An arginine at the end of a largely hydrophobic strand is the most distinctive residue of this site, which lies on a bacterial Hedgehog/Intein (Hint) domain-containing protein. Binding was explored with a 75-residue minibinder. None of the binders was made or assayed, and all structures and outcomes were computed.

Target sequence: MYSIQTQCPRVSGSPLVLARRSSSLAVLQGELRFSEGHRLVVREYLNADSNGVFIRRYSYEILRGQEKVTWFDSQPHPDAPDLASTHPHHRHIPPDIKHNRVPAPEISFASPNLERIVAEVDRLTHTHGAR

Starting binder: LPPYYKNADFVVRIPETMLGQIPFVFGNIVKLQEALENDDVEKAKEVARKFKEKPYIYNQFPEEQRKVIDEIIAQ

Predicted structure:
């Protein structure tokens, strides 16, 4: 069986756009397209202060075709003790993806996430393609 | 400095190859705007040159914004 575990070329997608909303707030949004019908939909709110740039909140949705495969978001759920270890960071996973939230230790407000999230989408496309 | 610089709405494309550059891009947009608001011409030129010195970033700005960057440098 031929493996495509090496780099799969990403399908060209719409670029992300960084747009300033106020003197110290910007929104990064758009969609990156991958092979095997995968897409990454990005919304990231960035702040700048005297110490540098940080993420205020985000949503990273990974889709295949019309189906959400998984997503990460920072909506607080303070009444969910199972999420407390990475609060407010969490990931939605199947089954019942709208309600099935788990901790997301790989995500930060203090450092960039997107290179890591892109690597996760690449991994999912390779796993899907290797079947 | 023309007053329209202070009202410039900086919108920049971020290709996948620039994901690691987002802090540089946004941080320097904020510094540039702060310099313009304070009429700090030398700081505004300094920051604008940082964008110009990186063509792969500079080219992601829309033409109108590239013109603003160039005009600031020429001050």
């Amino acid at each position: 069986m031929y493996s495509i575990q090496t780099q799969c070329p990403r399908v060209s997608g719409s670029p992300l756009v960084l747009a300033r909303r106020s003197s110290s707030l910007a929104v990064l949004q758009g969609e990156l397209r991958f092979s095997e019908g995968h897409r990454l939909v990005v919304r990231e709110y960035l702040n700048a202060d005297s110490n540098g740039v940080f993420i205020r909140r985000y949503s990273y949705e990974i889709l295949r075709g019309q189906e959400k495969v998984t997503w990460f978001d920072s909506q607080p759920h303070p009444d969910a003790p199972d999420l407390a270890s990475t609060h407010p960071h969490h990931r939605h996973i199947p089954p019942d993806i709208k309600h099935n939230r788990v901790p997301a230790p790989e995500i930060s407000f203090a450092s960039p996430n997107l290179e890591r999230i892109v690597a996760e989408v690449d991994r999912l496309t390779h796993t899907h393609g290797a079947r | 400095l023309p007053p329209y610089y202070k009202n410039a709405d900086f919108v920049v494309r971020i290709p996948e190859t620039m994901l690691g550059q987002i802090p540089f891009v946004f941080g320097n947009i904020v510094k540039l705007q702060e310099a313009l608001e304070n009429d700090d011409v030398e700081k505004a030129k300094e920051v604008a040159r940082k964008f110009k010195e990186k063509p792969y970033i500079y080219n992601q700005f829309p033409e109108e914004q590239r013109k603003v960057i160039d005009e600031i440098i020429a001050q």

The binder's first strand paired with the target strand running from Leu16 to that arginine, Arg20, while its second helix lay against target Ala26, Leu46 and Val53. Each mutant was built on, and compared with, the baseline, meaning the best design up to that point.

## Mutant 1: loop charges

E16D, L19E and G20R altered a binder loop in which Leu19 rested on target Leu114, while Glu16 and Gly20 only grazed target Val118 and Glu115, respectively. The predicted effect was strongly negative, and no reliable pose emerged. A carboxylate beside a leucine may have been costly, although the substitutions were not separated.

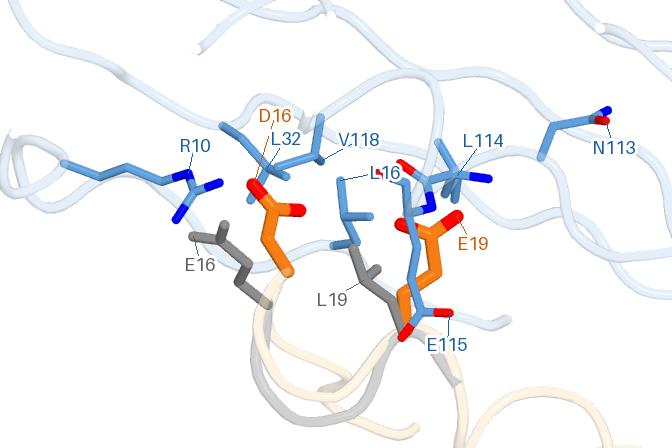
E16D and L19E, laid onto the baseline pose near target Leu114 and Val118, with old side chains gray, new ones orange and target residues blue. In every panel, a dashed line is a polar contact in that particular model; a bond that most other predictions lack is treated as absent in the text.

## Mutant 2: two tryptophans and a lysine

V11W, G20K and Q33W replaced a valine lying on target Ala19, the glycine near target Glu115 and a glutamine hydrogen-bonded to target Arg20. Predicted binding was essentially unchanged, and the baseline stayed. Trp11 reached target Val17 as well as Ala19, Lys20 formed a salt bridge with target Glu115, and Trp33 lay against target Arg20 and Ser23. The added contacts brought no net benefit.

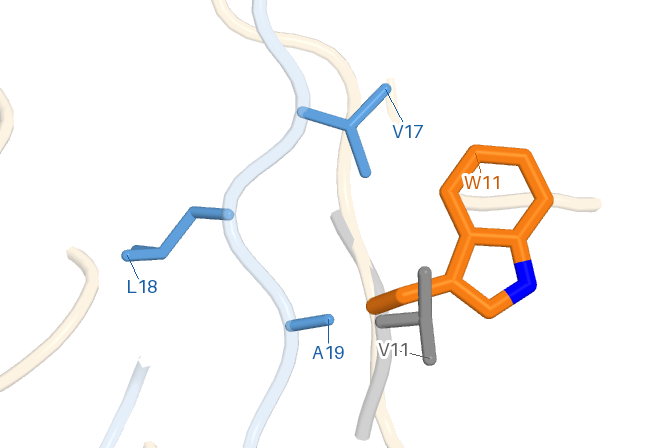
V11W beside target Val17, Leu18 and Ala19.

## Mutant 3: position 22

I22N changed a helix residue that sat against target Leu28. The mutant underperformed badly in silico and could not be placed with confidence. An amide probably suited these hydrophobic surroundings poorly, whether at the interface or within the binder's own fold.

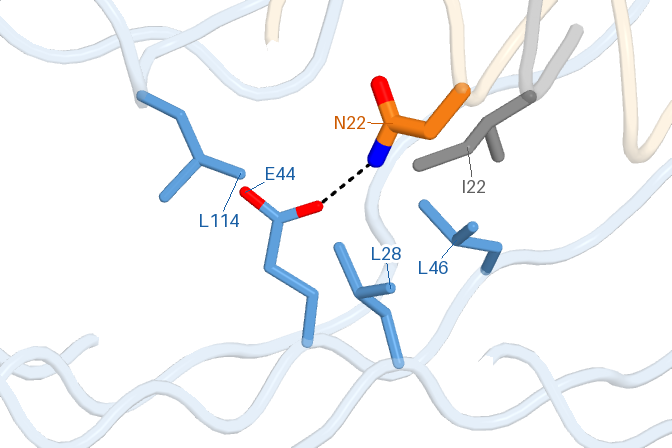
I22N near target Leu28, Leu46 and Leu114.

## Mutant 4: position 11

V11I lengthened the strand residue resting on target Ala19. The computed effect was neutral, so valine remained. Ile11 only brushed target Val17, Leu18 and Ala19. Together with the earlier tryptophan, this suggested a position tolerant of different hydrophobic shapes.

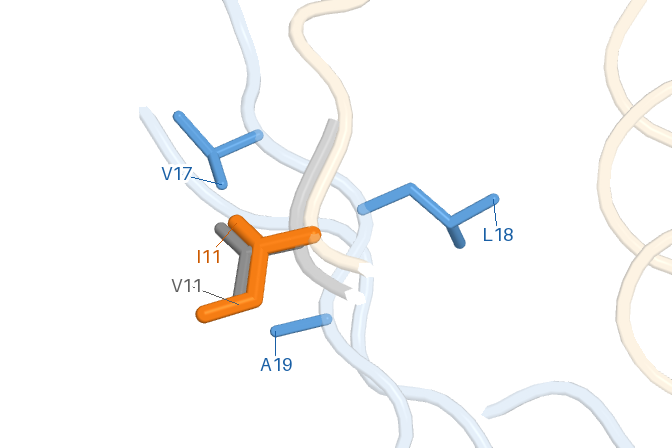
V11I opposite target Val17, Leu18 and Ala19.

## Mutant 5: positions 10, 16 and 27

F10I, E16N and G27K were combined. Phe10 had shared a backbone hydrogen bond with target Arg20, while Glu16 and Gly27 had lightly touched target Val118 and Val53, respectively. The set was computed to be unfavorable. Ile10 kept the bond and leaned on the arginine, and the other new residues made only marginal contact. Binder Val30 lost target Ala48, possibly because Lys27 disturbed the seating of the helix.

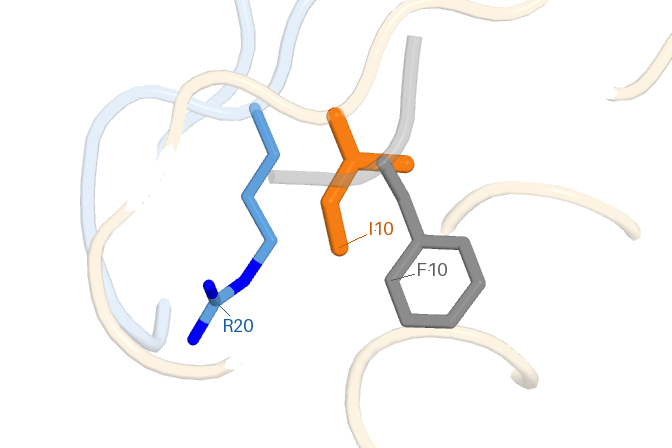
F10I next to target Arg20.

## Mutant 6: adjacent helix residues

V25W and F26L replaced a valine that skimmed target Leu18 and a phenylalanine nestled among target Ser24, Leu25, Ala26, Leu46, Asn47, Ala48 and Val53. Binding was predicted to weaken greatly. The pose shifted: Leu26 reached target Leu18 but lost Ser24, Leu25 and Asn47, Trp25 made little contact, and binder Ile14 left target Leu28. Either an underfilled pocket or the tryptophan's bulk could have been responsible.

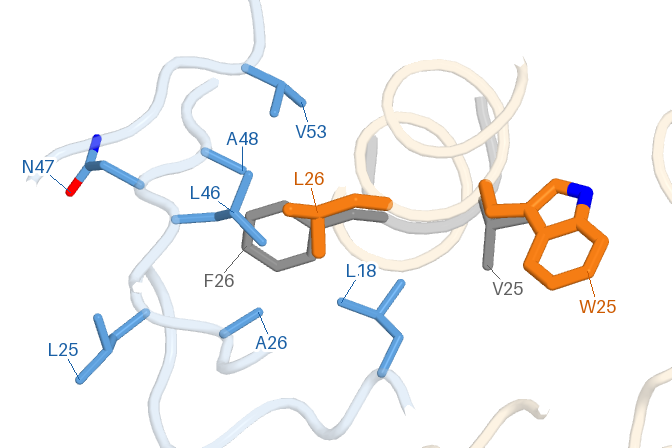
F26L and V25W among target Leu18, Ala26, Leu46 and Val53.

## Mutant 7: positions 9, 13 and 30

D9E, R13W and V30K changed an aspartate at the fringe of target Arg20, an arginine lying on target Pro15 and a valine against target Ala48. The combination was computed to be highly unfavorable. With no dependable pose, the contacts could not reveal the cause.

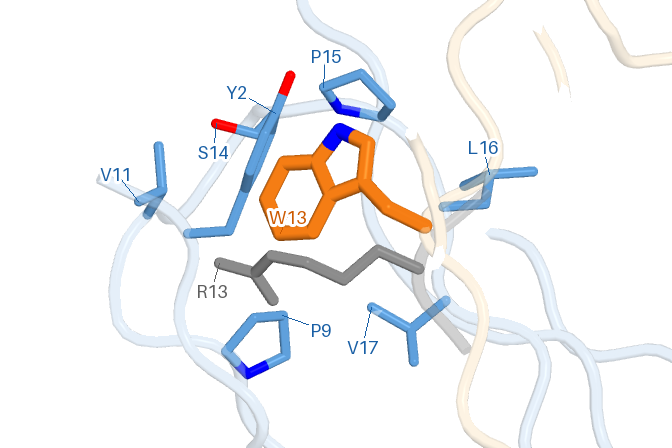
R13W near target Pro15, Leu16 and Val17.

## Mutant 8: a proline and a phenylalanine

D9P and L19F replaced the same aspartate, near target Arg20, and the leucine resting on target Leu114. This mutant outperformed the baseline in silico, and both substitutions were carried forward. Pro9 remained peripheral, whereas Phe19 spanned target Leu16, Leu32, Leu114 and Val118, although binder Ile22 lost target Leu28. The ring plausibly filled a hydrophobic hollow that leucine had only entered, but this pair alone could not establish that.

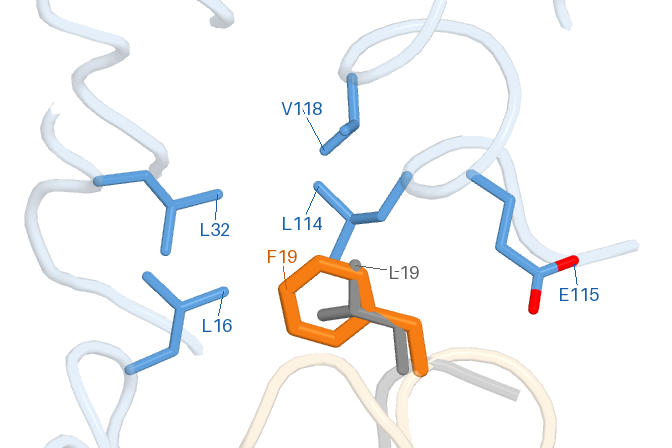
L19F among target Leu16, Leu32, Leu114 and Val118.

## Mutant 9: adjacent strand residues

R13D and I14L came next. Arg13 now only grazed target Leu16 and Val17, while Ile14 hydrogen-bonded through its backbone to target Ser14 and Leu16 and pressed against target Leu16, Leu18 and Leu28. The predicted effect was severely negative, with no credible pose. Both new residues favor strands less than those they replaced, so the strand pairing may have suffered.

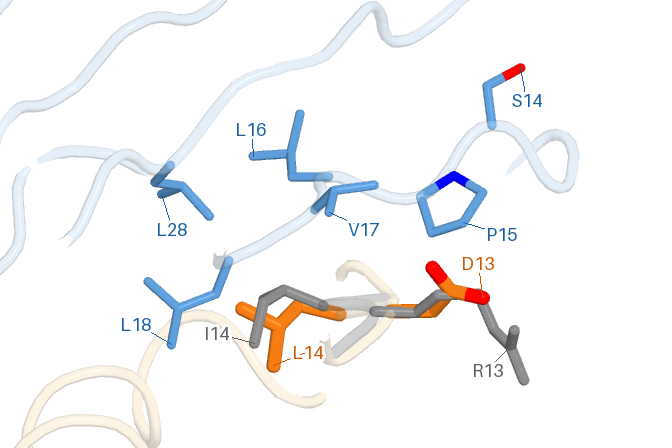
I14L and R13D beside target Leu16, Val17, Leu18 and Leu28.

## Mutant 10: position 27

G27V added a branched side chain where glycine just met target Val53. It was predicted to weaken binding. Val27 made no firmer contact, and although binder Ile22 and Val25 gained target Leu28 and Leu18, binder Phe10 lost its backbone bond to target Arg20 and binder Val30 lost target Ala48. That last loss had also accompanied Lys27, suggesting little room for a side chain here.

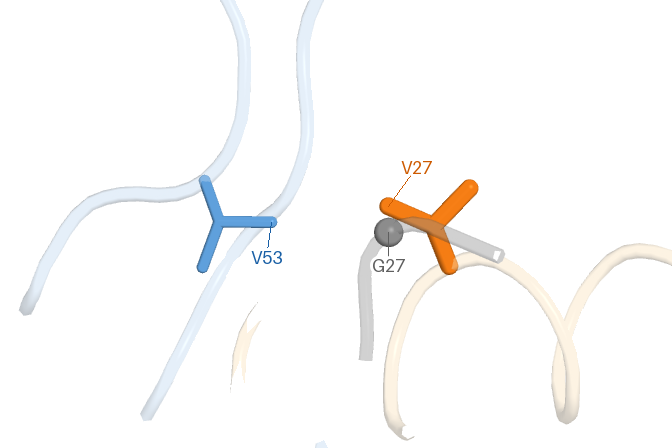
G27V facing target Val53.

## Mutant 11: positions 13, 15 and 17

R13K, P15S and T17G involved residues with little hold on the target: Arg13 skimmed target Leu16 and Val17, Pro15 skimmed target Ser14, and Thr17 had no stable partner. The mutant underperformed in silico. Lys13 settled on target Pro15, while Ser15 and Gly17 made no lasting contact. The contacts did not explain the decline, though a more flexible loop might.

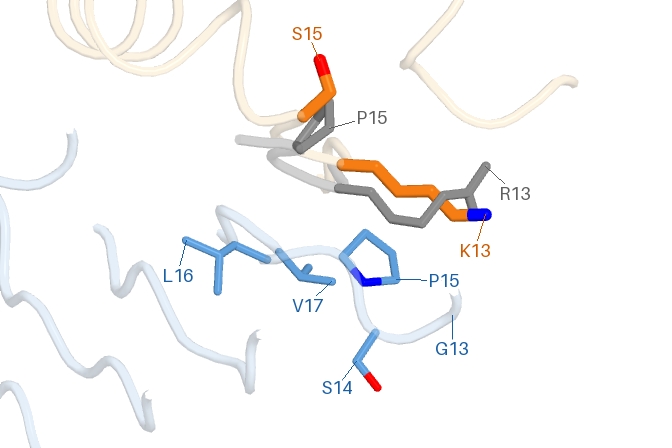
R13K and P15S near target Ser14, Pro15, Leu16 and Val17.

## Mutant 12: position 19

F19L restored leucine, with Pro9 retained, where the ring had touched target Leu16, Leu32, Leu114 and Val118. The reversion was computed to be unfavorable. Leu19 reached only Leu114, and binder Ile22's return to target Leu28 did not compensate. This isolated a contribution from Phe19, most likely its fuller occupation of the hollow.

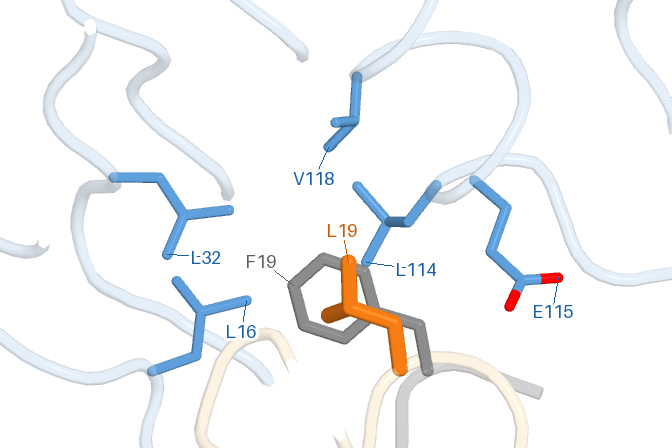
F19L among target Leu16, Leu32, Leu114 and Val118.

## Mutant 13: two prolines and a ring

P15A, P23I and F26Y were made together. Pro15 had grazed target Ser14, Pro23 had by now only light contact with target Val53 and Pro112, and Phe26 occupied its pocket beside target Ala26 and Leu46. Binding was predicted to weaken markedly. Ile23 lay on target Val53, Ser111 and Pro112, and Tyr26 hydrogen-bonded to the backbone of target Ser24 and Leu25. However, Ala15 had no stable contact, and binder Val12 lost target Leu18. Both mutants lacking Pro15 had declined, hinting at a structural role, but neither isolated it.

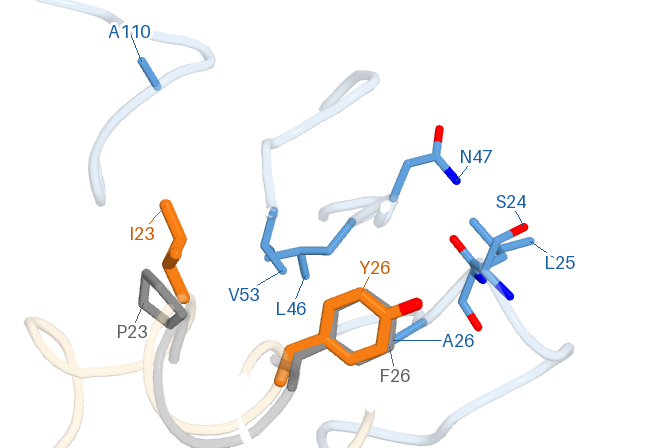
F26Y and P23I near target Ser24, Leu25, Leu46, Val53 and Ala110.

## Mutant 14: position 23

P23F alone replaced the proline bordering target Val53 and Pro112. The predicted effect was positive, and the mutant became the baseline. Phe23 contacted target Leu46, Val53, Phe54, Ile55, Ala110, Ser111 and Pro112. Its ring apparently buried a largely nonpolar cleft that proline was too short to fill.

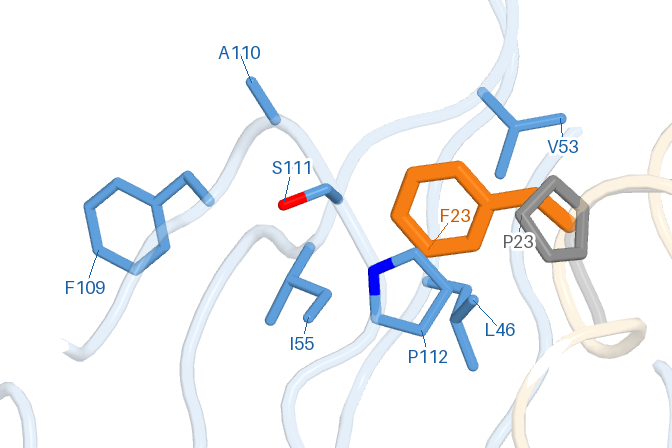
P23F among target Leu46, Val53, Ile55, Ala110 and Pro112.

## Mutant 15: positions 8, 10 and 54

A8V, F10W and K54R changed Ala8 and Phe10, whose backbones hydrogen-bonded to target Arg20, and Lys54, which had no persistent target contact. The set was predicted to strengthen binding and was adopted whole. The bonds survived and Trp10 lay against the arginine, while Arg54 remained unengaged and binder Phe26 lost target Ala48. An indole is a good partner for arginine, but its contribution was not isolated.

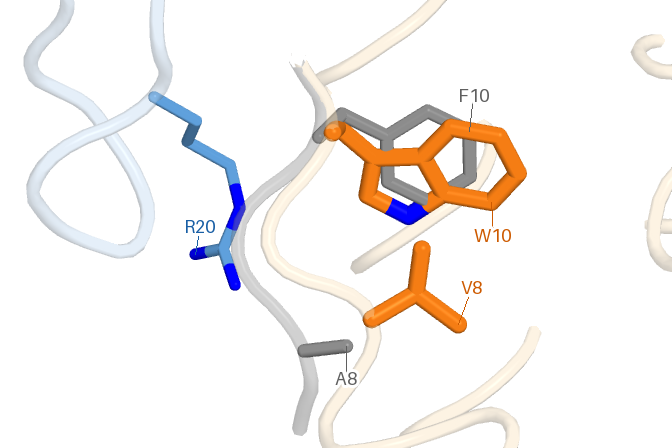
F10W and A8V around target Arg20.

## Mutant 16: a tyrosine and a glutamate

F26Y and Q33E altered the ring beside target Ala26 and Leu46 and the glutamine now resting on target Arg20. The mutant performed about as well as the baseline in silico and was not adopted. Tyr26 again bonded to the backbone of target Ser24 and Leu25, and Glu33 formed a salt bridge with target Arg20. The cost of shedding water may have offset these polar gains. Tyrosine alone thus seemed an unlikely cause of the decline in mutant 13.

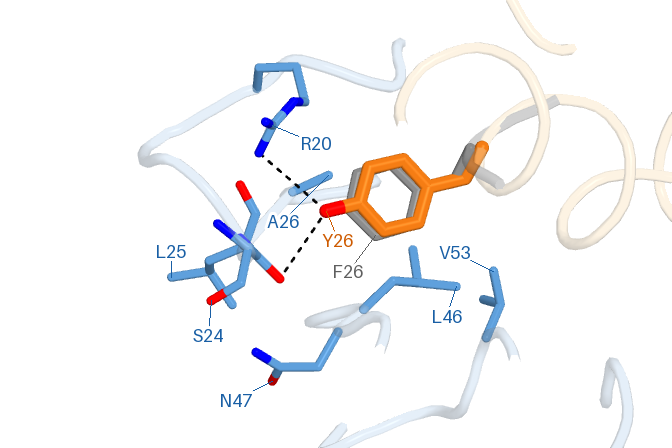
F26Y among target Arg20, Ser24, Leu25, Ala26 and Leu46.

## Mutant 17: positions 16, 26 and 29

E16F, F26E and I29A replaced a glutamate now salt-bridged to target Arg10, the ring beside target Ala26 and Leu46, and an isoleucine at the edge of target Arg20. Their computed effect was negative. Phe16 traded the salt bridge for contact with target Val118, and Ala29 stayed marginal. Glu26 paired with target Arg20 but kept only Val53 of its former neighbors, and binder Gln33 left the arginine. Vacating the pocket probably contributed.

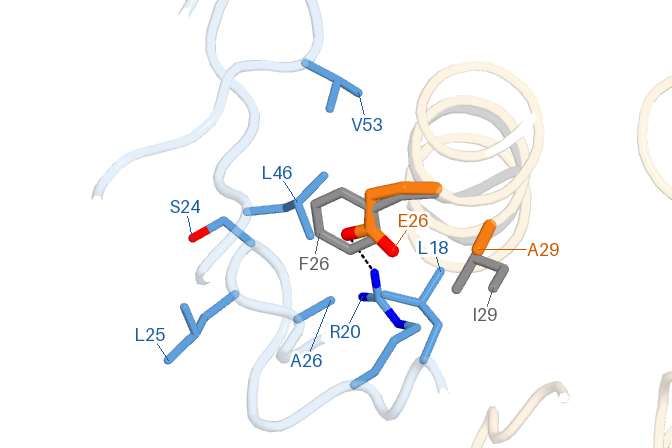
F26E and I29A near target Arg20, Ala26, Leu46 and Val53.

## What the target favored

Mutant 15 was the best design overall, carrying A8V, D9P, F10W, L19F, P23F and K54R. It far outperformed the starting binder in silico, with a confidently modelled interface.

Final binder: LPPYYKNVPWVVRIPETMFGQIFFVFGNIVKLQEALENDDVEKAKEVARKFKERPYIYNQFPEEQRKVIDEIIAQ

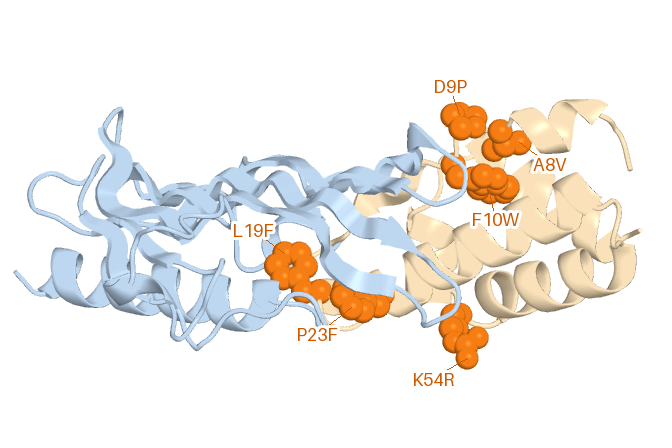
The final complex, with the target pale blue, the binder pale orange and side chains that differ from the start as orange spheres.

The predictions favored a paired strand supported by aromatic anchors. The backbones of binder residues 10, 12 and 14 bonded to target Arg20, Leu18 and Leu16, with Val12 and Ile14 supplying branched hydrophobic side chains. Phenylalanine had the clearest support at binder position 19, by target Leu32 and Leu114, and at position 23, between target Val53 and Pro112. Position 26 appeared to need an aromatic ring, and Trp10 against target Arg20 belonged to a favorable set.

The predictions also favored keeping binder position 22 hydrophobic and position 27 as glycine. Less certainly, since the evidence came from combined substitutions, they argued against replacing Ile14 or Pro15 and against charge at positions 19, 26 and 30. Mutants that added salt bridges to target Glu115 or Arg20 showed no predicted gain, and filling the nonpolar hollows was the better-supported route.